Editing a minibinder against an archaeal pentapeptide repeat protein

The surface this binder covered ran across an archaeal pentapeptide repeat-containing protein, from an acidic stretch near its N-terminus, over a row of loops, to a helix near its C-terminus. The binder was a 76-residue chain with two helices joined by a long loop.

Target sequence: MGSDDEPKPLDWSFQGRSGADLHKAIHPNSNFKRCILEEADLTEANFEGSDFSRAAMRGANLMKSNFDNCDFRGADLRKAKMNMADFRNCKLTGADLRGIRGRYAIWQGADWWNAKVDEDLAKVLQKKWRRPESDAPSQD

Starting binder: DDDDDEEDEEEDRRIDEELAASERRLERLLRAAGADDPDNGFDGVDDELFEPMQLVQSVIMKLRLERQRRRQARAQ

Predicted complex (target, then binder):
Amino acid sequence: MGSDDEPKPLDWSFQGRSGADLHKAIHPNSNFKRCILEEADLTEANFEGSDFSRAAMRGANLMKSNFDNCDFRGADLRKAKMNMADFRNCKLTGADLRGIRGRYAIWQGADWWNAKVDEDLAKVLQKKWRRPESDAPSQD
Amino acid sequence: DDDDDEEDEEEDRRIDEELAASERRLERLLRAAGADDPDNGFDGVDDELFEPMQLVQSVIMKLRLERQRRRQARAQ
């Protein structure tokens, strides 16, 4: 009922969209699985709840964007710009975060420890967004 | 019917005004943080600015989404 008023999700799965201009785009719950988004402009966009698993996003600009509850498992995010990006509750297992810049980015609830990260980034994340001691699933 | 259009236009103006004010507040916070220099570390270095920036950015995202929802409802 209320979902009919939501912005229309995109389905760009498996598509080649290098350099795409998604500045200020508002498309929550979109499908970008295995999308090629290298050097794309996603600044100030809202893609919360979207699937970016295995997407190729090397050099993408994600500054000031909302990726709350997104799936980035296996995504290539090397050298992406992420200042002030919101990665709350993201799945990052197997993601490649080497070379990123992310001042003031939000990592609450994201499993950054399961991603490939530079040593200096890992130190910053460990200090402010520390891996929970008990991150194993609770029994049902 | 004319009353409904006026109320909708007034609410759109209210959303736009709140959005503009929030965007100006975010810019002030960014200046207080000393400009966005990606080489000064990977995460915020001033914890006192971190929470206000998160809050304002969240408000901006909510307002932009609400504005988009209203535009879609009118396009139908």
């Amino acid at each position: 009922m209320g979902s009919d008023d939501e912005p229309k999700p995109l389905d760009w799965s498996f598509q080649g969209r290098s350099g795409a201009d998604l500045h200020k785009a508002i498309h929550p719950n979109s499908n970008f699985k295995r999308c090629i988004l290298e050097e794309a402009d996603l600044t100030e966009a809202n893609f919360e709840g979207s699937d970016f698993s295995r997407a190729a996003m090397r050099g993408a600009n994600l500054m000031k964007s909302n990726f709350d509850n997104c799936d980035f498992r296996g995504a290539d995010l090397r050298k992406a710009k992420m200042n002030m990006a919101d990665f709350r509750n993201c799945k990052l297992t197997g993601a490649d975060l080497r070379g990123i810049r992310g001042r003031y980015a939000i990592w609450q609830g994201a499993d950054w420890w399961n991603a490939k990260v530079d040593e200096d980034l890992a130190k910053v994340l460990q200090k402010k967004w520390r891996r929970p001691e008990s991150d194993a699933p609770s029994q049902d | 019917d004319d009353d409904d259009d006026e109320e909708d236009e007034e609410e759109d103006r209210r959303i736009d005004e709140e959005l503009a004010a929030s965007e100006r507040r975010l810019e002030r916070l960014l200046r207080a943080a000393g400009a966005d220099d990606p080489d000064n570390g990977f995460d915020g270095v001033d914890d006192e600015l971190f929470e206000p920036m998160q809050l304002v950015q969240s408000v901006i995202m909510k307002l932009r989404l609400e504005r988009q929802r209203r535009r879609q409802a009118r396009a139908q």

All structures and binding effects here came from prediction rather than measurement. A script chose the edits, and each mutant was built on the running best and compared with it. Edited residues always belong to the binder, and the residues they touch belong to the target.

The first mutant changed glutamine 54 to histidine in the second helix, where the glutamine lay against Ile106. It was predicted to outperform the starting design and became the running best. The histidine kept Ile106, added Met84 and hydrogen-bonded to the backbone of Tyr104. Its flat, polar ring probably suited a spot offering both greasy side chains and an exposed backbone.

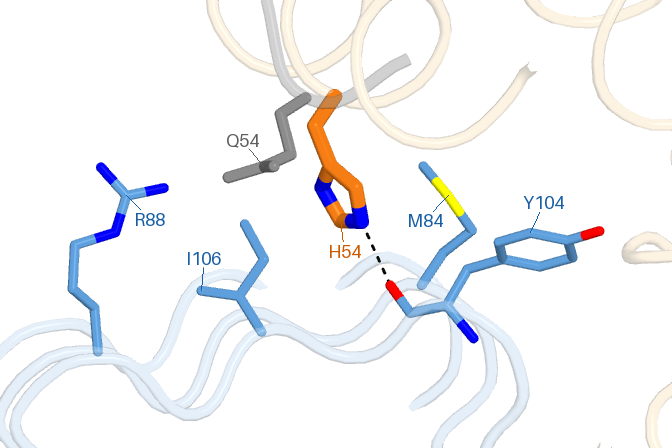
Glutamine 54 to histidine near target Met84, Tyr104 and Ile106, with the old side chain gray, the new one orange and target residues blue. Dashes in these pictures mark polar contacts in a single prediction; only those that persist from model to model count as bonds in the text.

Next came leucine 30 to isoleucine and arginine 69 to glutamine. Leu30, in the first helix, rested on Lys64 and Met84, while Arg69, in the second, formed a salt bridge with Glu6. Predicted engagement was impaired, and the pair was dropped. Isoleucine kept the same partners, but glutamine only grazed Glu6, making the lost charge pair a plausible cause.

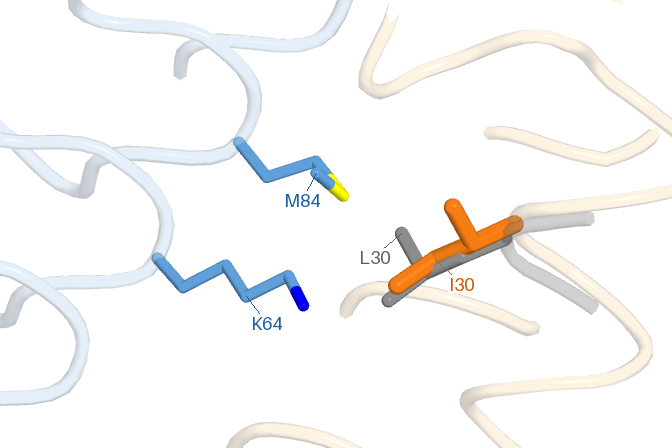
Leucine 30 to isoleucine beside target Lys64 and Met84.

Aspartate 47 to glutamate was paired with glutamine 72 to leucine. Asp47, in the loop, hydrogen-bonded to Tyr104, and Gln72, late in the second helix, touched Asp5. This was likely a better binder than the running best, and both edits stayed. The longer glutamate formed a salt bridge with Lys128, while leucine spread across Asp5, Glu6 and Pro7. Either could have helped.

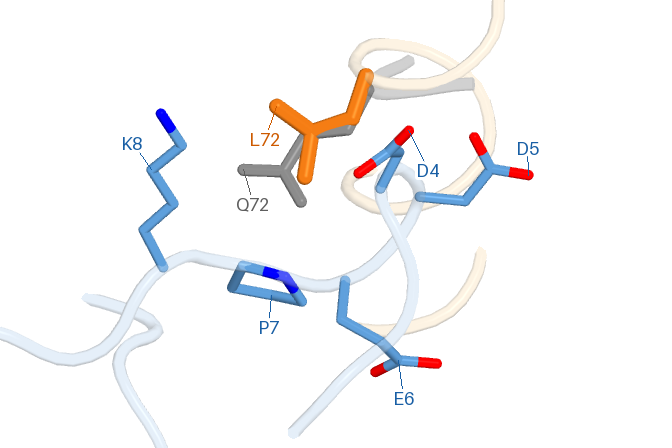
Glutamine 72 to leucine along target Asp4 through Lys8.

Aspartate 43 to glutamate altered a loop residue whose backbone hydrogen-bonded to Arg103. The mutant was predicted to match the running best and was set aside. The bond survived, as might be expected when a contact does not use the side chain.

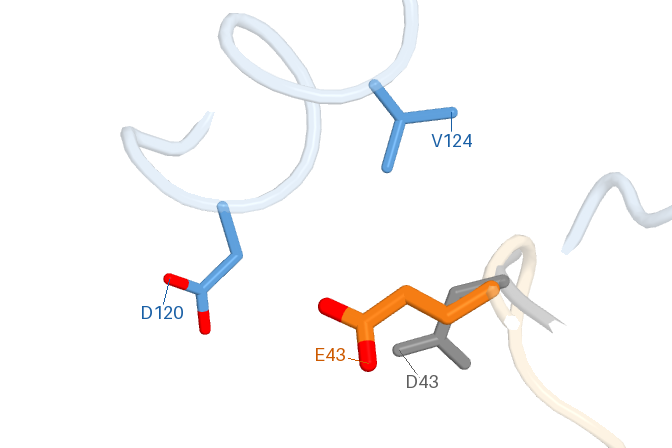
Aspartate 43 to glutamate, shown with target Asp120 and Val124.

One mutant combined aspartate 36 to tyrosine, proline 38 to aspartate, valine 59 to isoleucine and methionine 61 to histidine. In the loop, Asp36 had no lasting partner and Pro38 touched Met63. In the second helix, Val59 had no regular contact and Met61 lay against Glu44, Ser65 and Asn66.

Predicted engagement was enhanced, and all four edits were carried forward. Tyr36 met Met63 and hydrogen-bonded to Lys64, Asp38 formed a salt bridge with Arg101, and Ile59 stayed clear of the target. His61 kept methionine's partners and added a hydrogen bond to the Lys64 backbone. The new polar contacts may explain the gain, though no edit was isolated.

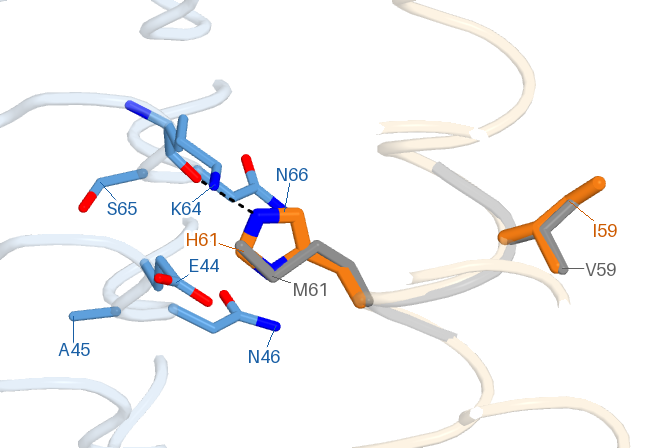
Methionine 61 to histidine and valine 59 to isoleucine, shown with target Glu44 and Lys64 through Asn66.

Glutamine 76 to arginine changed the binder's C-terminal residue, which hydrogen-bonded to the backbone of Asp4. The result was likely on par with the running best and was not kept. Despite the nearby acids, the arginine found no stable partner, perhaps because chain ends move freely.

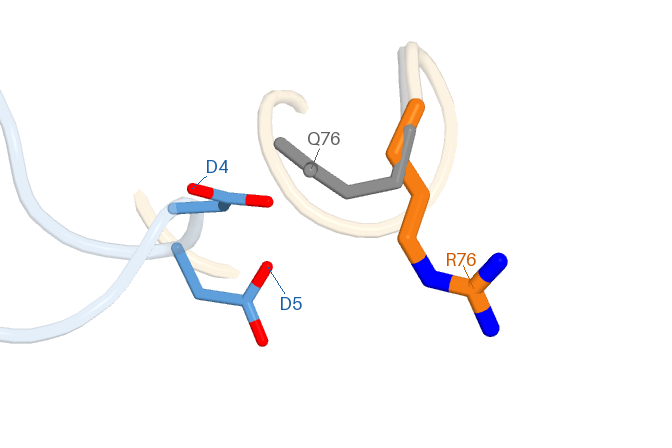
Glutamine 76 to arginine, shown with target Asp4 and Asp5.

In the loop, aspartate 39 to glycine came with glycine 41 to serine. Asp39 formed a salt bridge with Arg103, while Gly41 had no consistent contact. The mutant was predicted to equal the running best, which stayed in place. Gly39 only brushed Arg101 and Ser41 only brushed Arg103, suggesting that this salt bridge was dispensable.

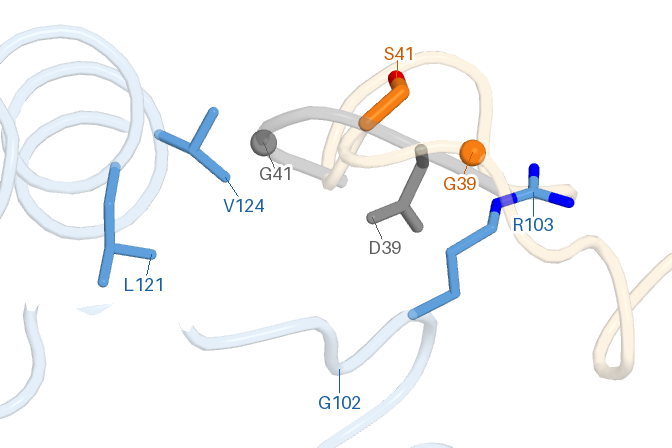
Aspartate 39 to glycine and glycine 41 to serine near target Gly102, Arg103, Leu121 and Val124.

Another mutant took alanine 33 to proline, alanine 35 to proline, phenylalanine 42 to aspartate and arginine 69 to phenylalanine. Both alanines touched Tyr104, and their backbones hydrogen-bonded to Tyr104 and Asn83, respectively. Phe42 sat against Gly102, Leu121 and Val124, and Arg69 paired with Glu6.

Predicted engagement was severely impaired, and the edits were discarded. The binder could not be placed reliably on the target, so any explanation is tentative. Proline restricts the backbone and cannot donate a hydrogen bond, aspartate suits a greasy patch poorly, and phenylalanine cannot form a salt bridge.

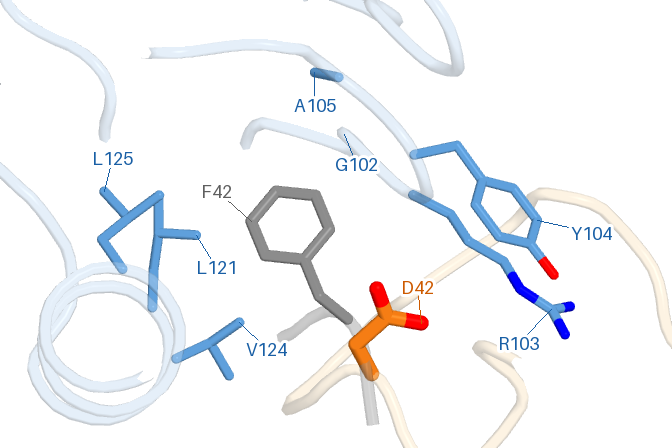
Phenylalanine 42 to aspartate, shown with target Gly102, Leu121 and Val124.

Glutamate 27 to serine accompanied phenylalanine 50 to arginine. Glu27, in the first helix, skimmed Lys64, whereas Phe50, in the second, nestled among Tyr104, Ile106, Lys128 and Trp129. This was likely a far poorer binder than the running best and was dropped. Ser27 made no lasting contact. Arg50 still met Tyr104 and Trp129 but lost Ile106 and brought positive charge near Lys128, probably a bad trade in a largely hydrophobic site.

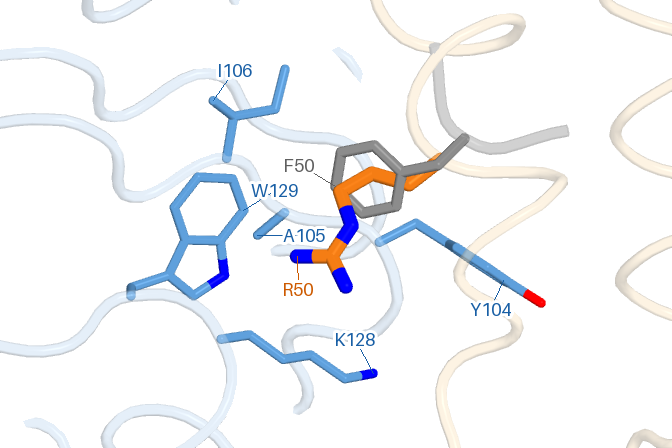
Phenylalanine 50 to arginine among target Tyr104, Ile106, Lys128 and Trp129.

Alanine 33 to leucine was tried with leucine 72 to methionine. Ala33, at the end of the first helix, touched Tyr104, and Leu72 covered Asp5 through Pro7. The running best was predicted to remain the better binder and was retained. Both replacements kept their partners, so their own contacts did not explain the decline, although the binder's Asp46 lost its backbone bond to Tyr104.

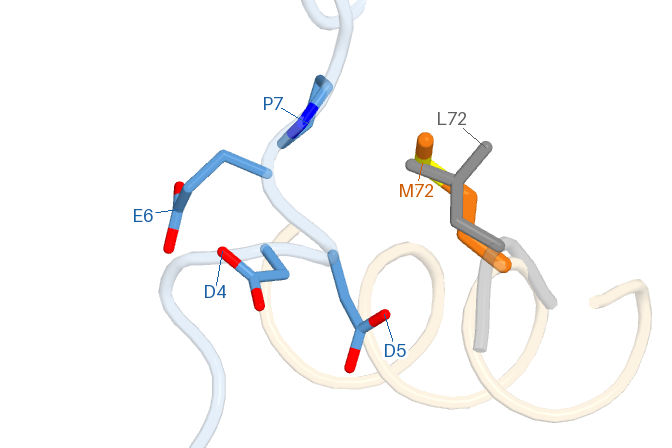
Leucine 72 to methionine along target Asp4 through Pro7.

Alanine 35 to tryptophan and aspartate 39 to phenylalanine came next, at positions that contacted Asn83 and Tyr104, and Arg103, respectively. Modelled engagement was impaired, and neither edit stayed. Trp35 reached Met63, Lys64, Asn83 and Met84 but lost the backbone bond to Asn83, and Phe39 only grazed Arg101 and Arg103. The binder's Leu30 also lost Lys64 and Met84, so the bulky tryptophan may have displaced useful contacts.

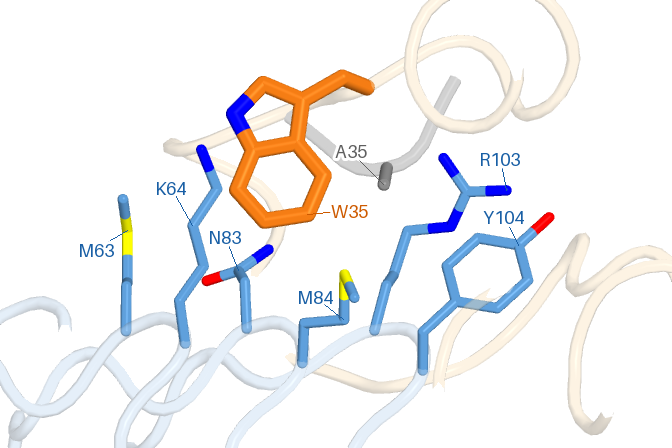
Alanine 35 to tryptophan among target Met63, Lys64, Asn83 and Met84.

Glutamate 47 to arginine reversed the charge of the loop residue paired with Lys128. The mutant was likely on par with the running best and was not adopted. Arg47 made no regular contact, so this salt bridge apparently contributed little. That hints that Leu72 mattered more than Glu47 when they arrived together.

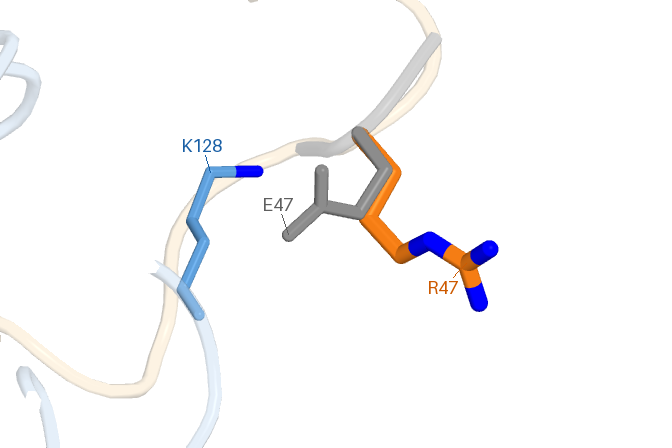
Glutamate 47 to arginine, shown with target Lys128.

Leucine 26 to tyrosine, alanine 35 to aspartate, aspartate 39 to tryptophan and phenylalanine 42 to isoleucine were made together. Leu26, in the first helix, brushed Lys64. Ala35 contacted Asn83 and Tyr104, Asp39 paired with Arg103, and Phe42 met Gly102, Leu121 and Val124.

The running best was predicted to bind better and stayed. Tyr26 settled against Lys64, Trp39 against Lys81 and Arg101, and Ile42 against Leu121 and Val124. Asp35 merely skimmed Arg103, and the binder's Ala33 and Gly34 lost backbone bonds to the target. The added packing seemingly could not offset a disturbed start to the loop.

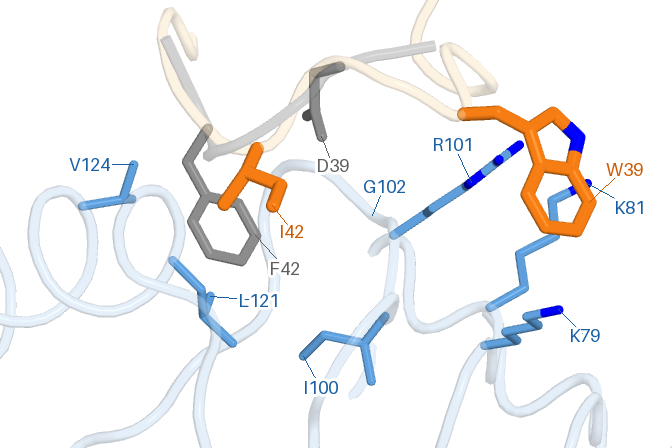
Phenylalanine 42 to isoleucine and aspartate 39 to tryptophan near target Lys81, Arg101, Leu121 and Val124.

Alanine 33 to tyrosine was combined with histidine 61 to asparagine. Ala33 contacted Tyr104, while His61 touched Glu44, Ser65 and Asn66 and bonded to the Lys64 backbone. Predicted engagement was impaired, and the pair was dropped. Tyr33 only brushed Arg103 and Tyr104, Asn61 hardly reached Asn66, and the binder's Gln57 lost Lys64 and Met84. Tyrosine may have been too large for its spot, or asparagine too short.

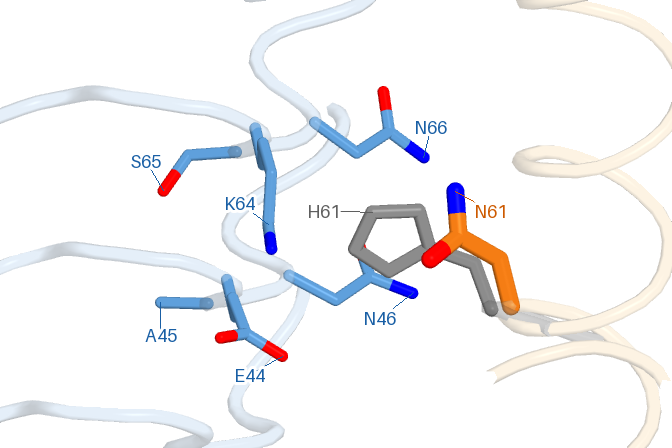
Histidine 61 to asparagine near target Glu44 and Lys64 through Asn66.

Phenylalanine 42 to methionine was paired with another try of glutamine 76 to arginine. Phe42 lay against Gly102, Leu121 and Val124, and Gln76 bonded to the Asp4 backbone. This was likely a better binder, and it became the running best.

Met42 rested on Asp120 and Val124, while the binder's Asn40 gained hydrogen bonds to the backbones of Ile100 and Gly102. Arg76 now touched Asp4 and formed a salt bridge with Asp5. Since arginine alone had made no clear difference, the gain probably depended on the flexible methionine, perhaps by letting the loop resettle.

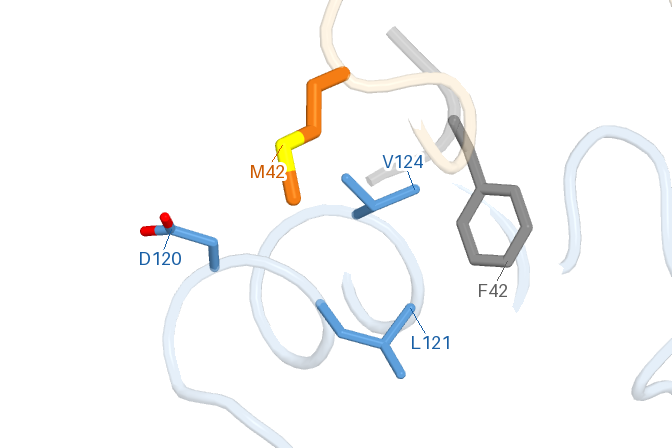
Phenylalanine 42 to methionine near target Asp120, Leu121 and Val124, with the old binder laid onto the new pose.

Glycine 41 to aspartate came with histidine 61 to methionine. Gly41 skimmed Arg103 and Val124, and His61 held its bond to the Lys64 backbone. The running best was predicted to be the better binder and was kept. Met61 touched Glu44, Ser65 and Asn66 without that bond, Asp41 only grazed Arg103, and the binder's Asn40 lost its new hydrogen bonds. Either loss could have been responsible.

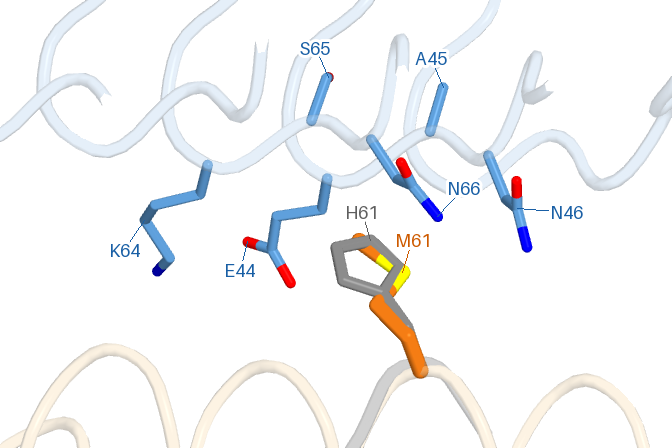
Histidine 61 to methionine near target Glu44 and Lys64 through Asn66.

Tyrosine 36 to tryptophan and arginine 76 to glutamate replaced residues that touched Met63, and Asp4 and Asp5, respectively. Modelled engagement was greatly impaired, and both edits were discarded. Trp36 found no lasting partner, the binder's Ala35 lost its bond to Asn83, and Glu76 placed an acid beside the two aspartates. Repulsion and a shifted loop may both have contributed.

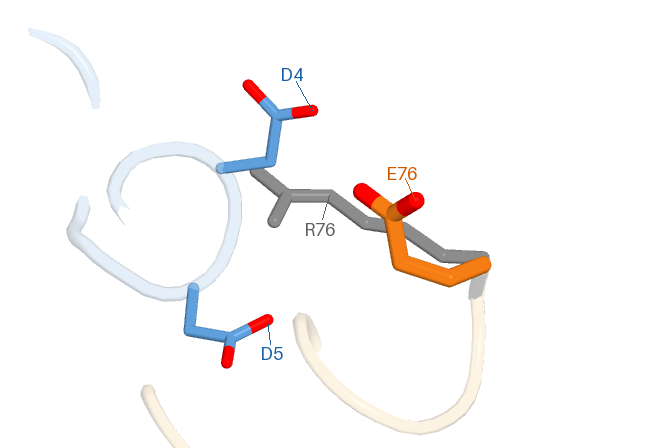
Arginine 76 to glutamate beside target Asp4 and Asp5.

Alanine 35 to asparagine was tried with arginine 64 to tyrosine. Ala35 contacted Asn83 and Tyr104. The binder's Arg64, in the second helix, formed a salt bridge with Glu44 while lying against the like-charged Lys24. This was likely a far poorer binder than the running best and was dropped. Asn35 switched to Arg103, and Tyr64 hydrogen-bonded to Lys24 but gave up Glu44. The lost bridge, along with backbone bonds lost by the binder's Ala33 and Gly34, probably outweighed any relief from repulsion.

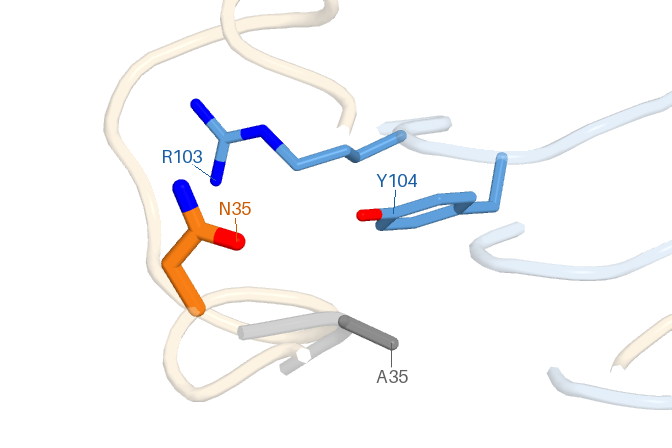
Alanine 35 to asparagine near target Arg103 and Tyr104, with the old binder laid onto the new pose.

The best design overall was the mutant that introduced Met42 and Arg76, which also carried Tyr36, Asp38, Glu47, His54, Ile59, His61 and Leu72. It was predicted to bind far better than the start, with a confidently modelled interface.

Final binder: DDDDDEEDEEEDRRIDEELAASERRLERLLRAAGAYDDDNGMDGVDEELFEPMHLVQSIIHKLRLERQRRRLARAR

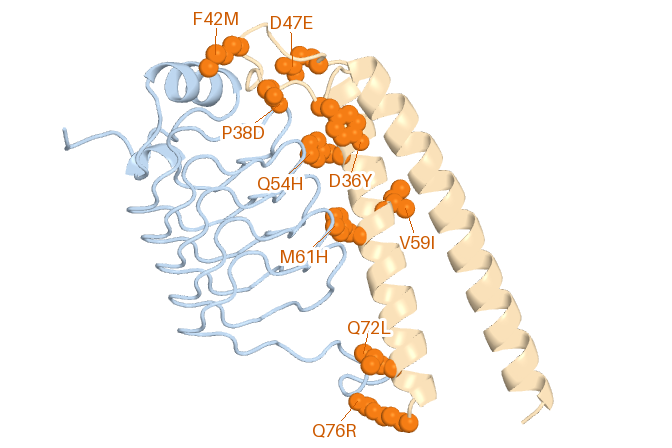
The final complex, with the target pale blue, the binder pale orange and the side chains that differ from the start as orange spheres.

For this target, the predictions favored a hydrophobic center over its Met84, Tyr104, Ile106 and Trp129, supplied by the binder's Leu30, Phe50 and Met53. They favored histidines at binder positions 54 and 61, where a ring could both pack and bond to the target's backbone. Position 54 had the clearest support, since it was edited alone.

In and around the loop, the predictions favored alanines at 33 and 35, tyrosine at 36 and a flexible hydrophobic residue at 42. Along the second helix and tail, they favored arginines at 64, 69 and 76 facing the target's Glu44, Glu6 and Asp5, with leucine at 72 over its Pro7. Binder positions 39, 43 and 47 appeared more forgiving. The features to avoid, all inferred from combined edits, were proline or extra bulk at 33 and 35, charge at 42 or 50, and an acid at 76.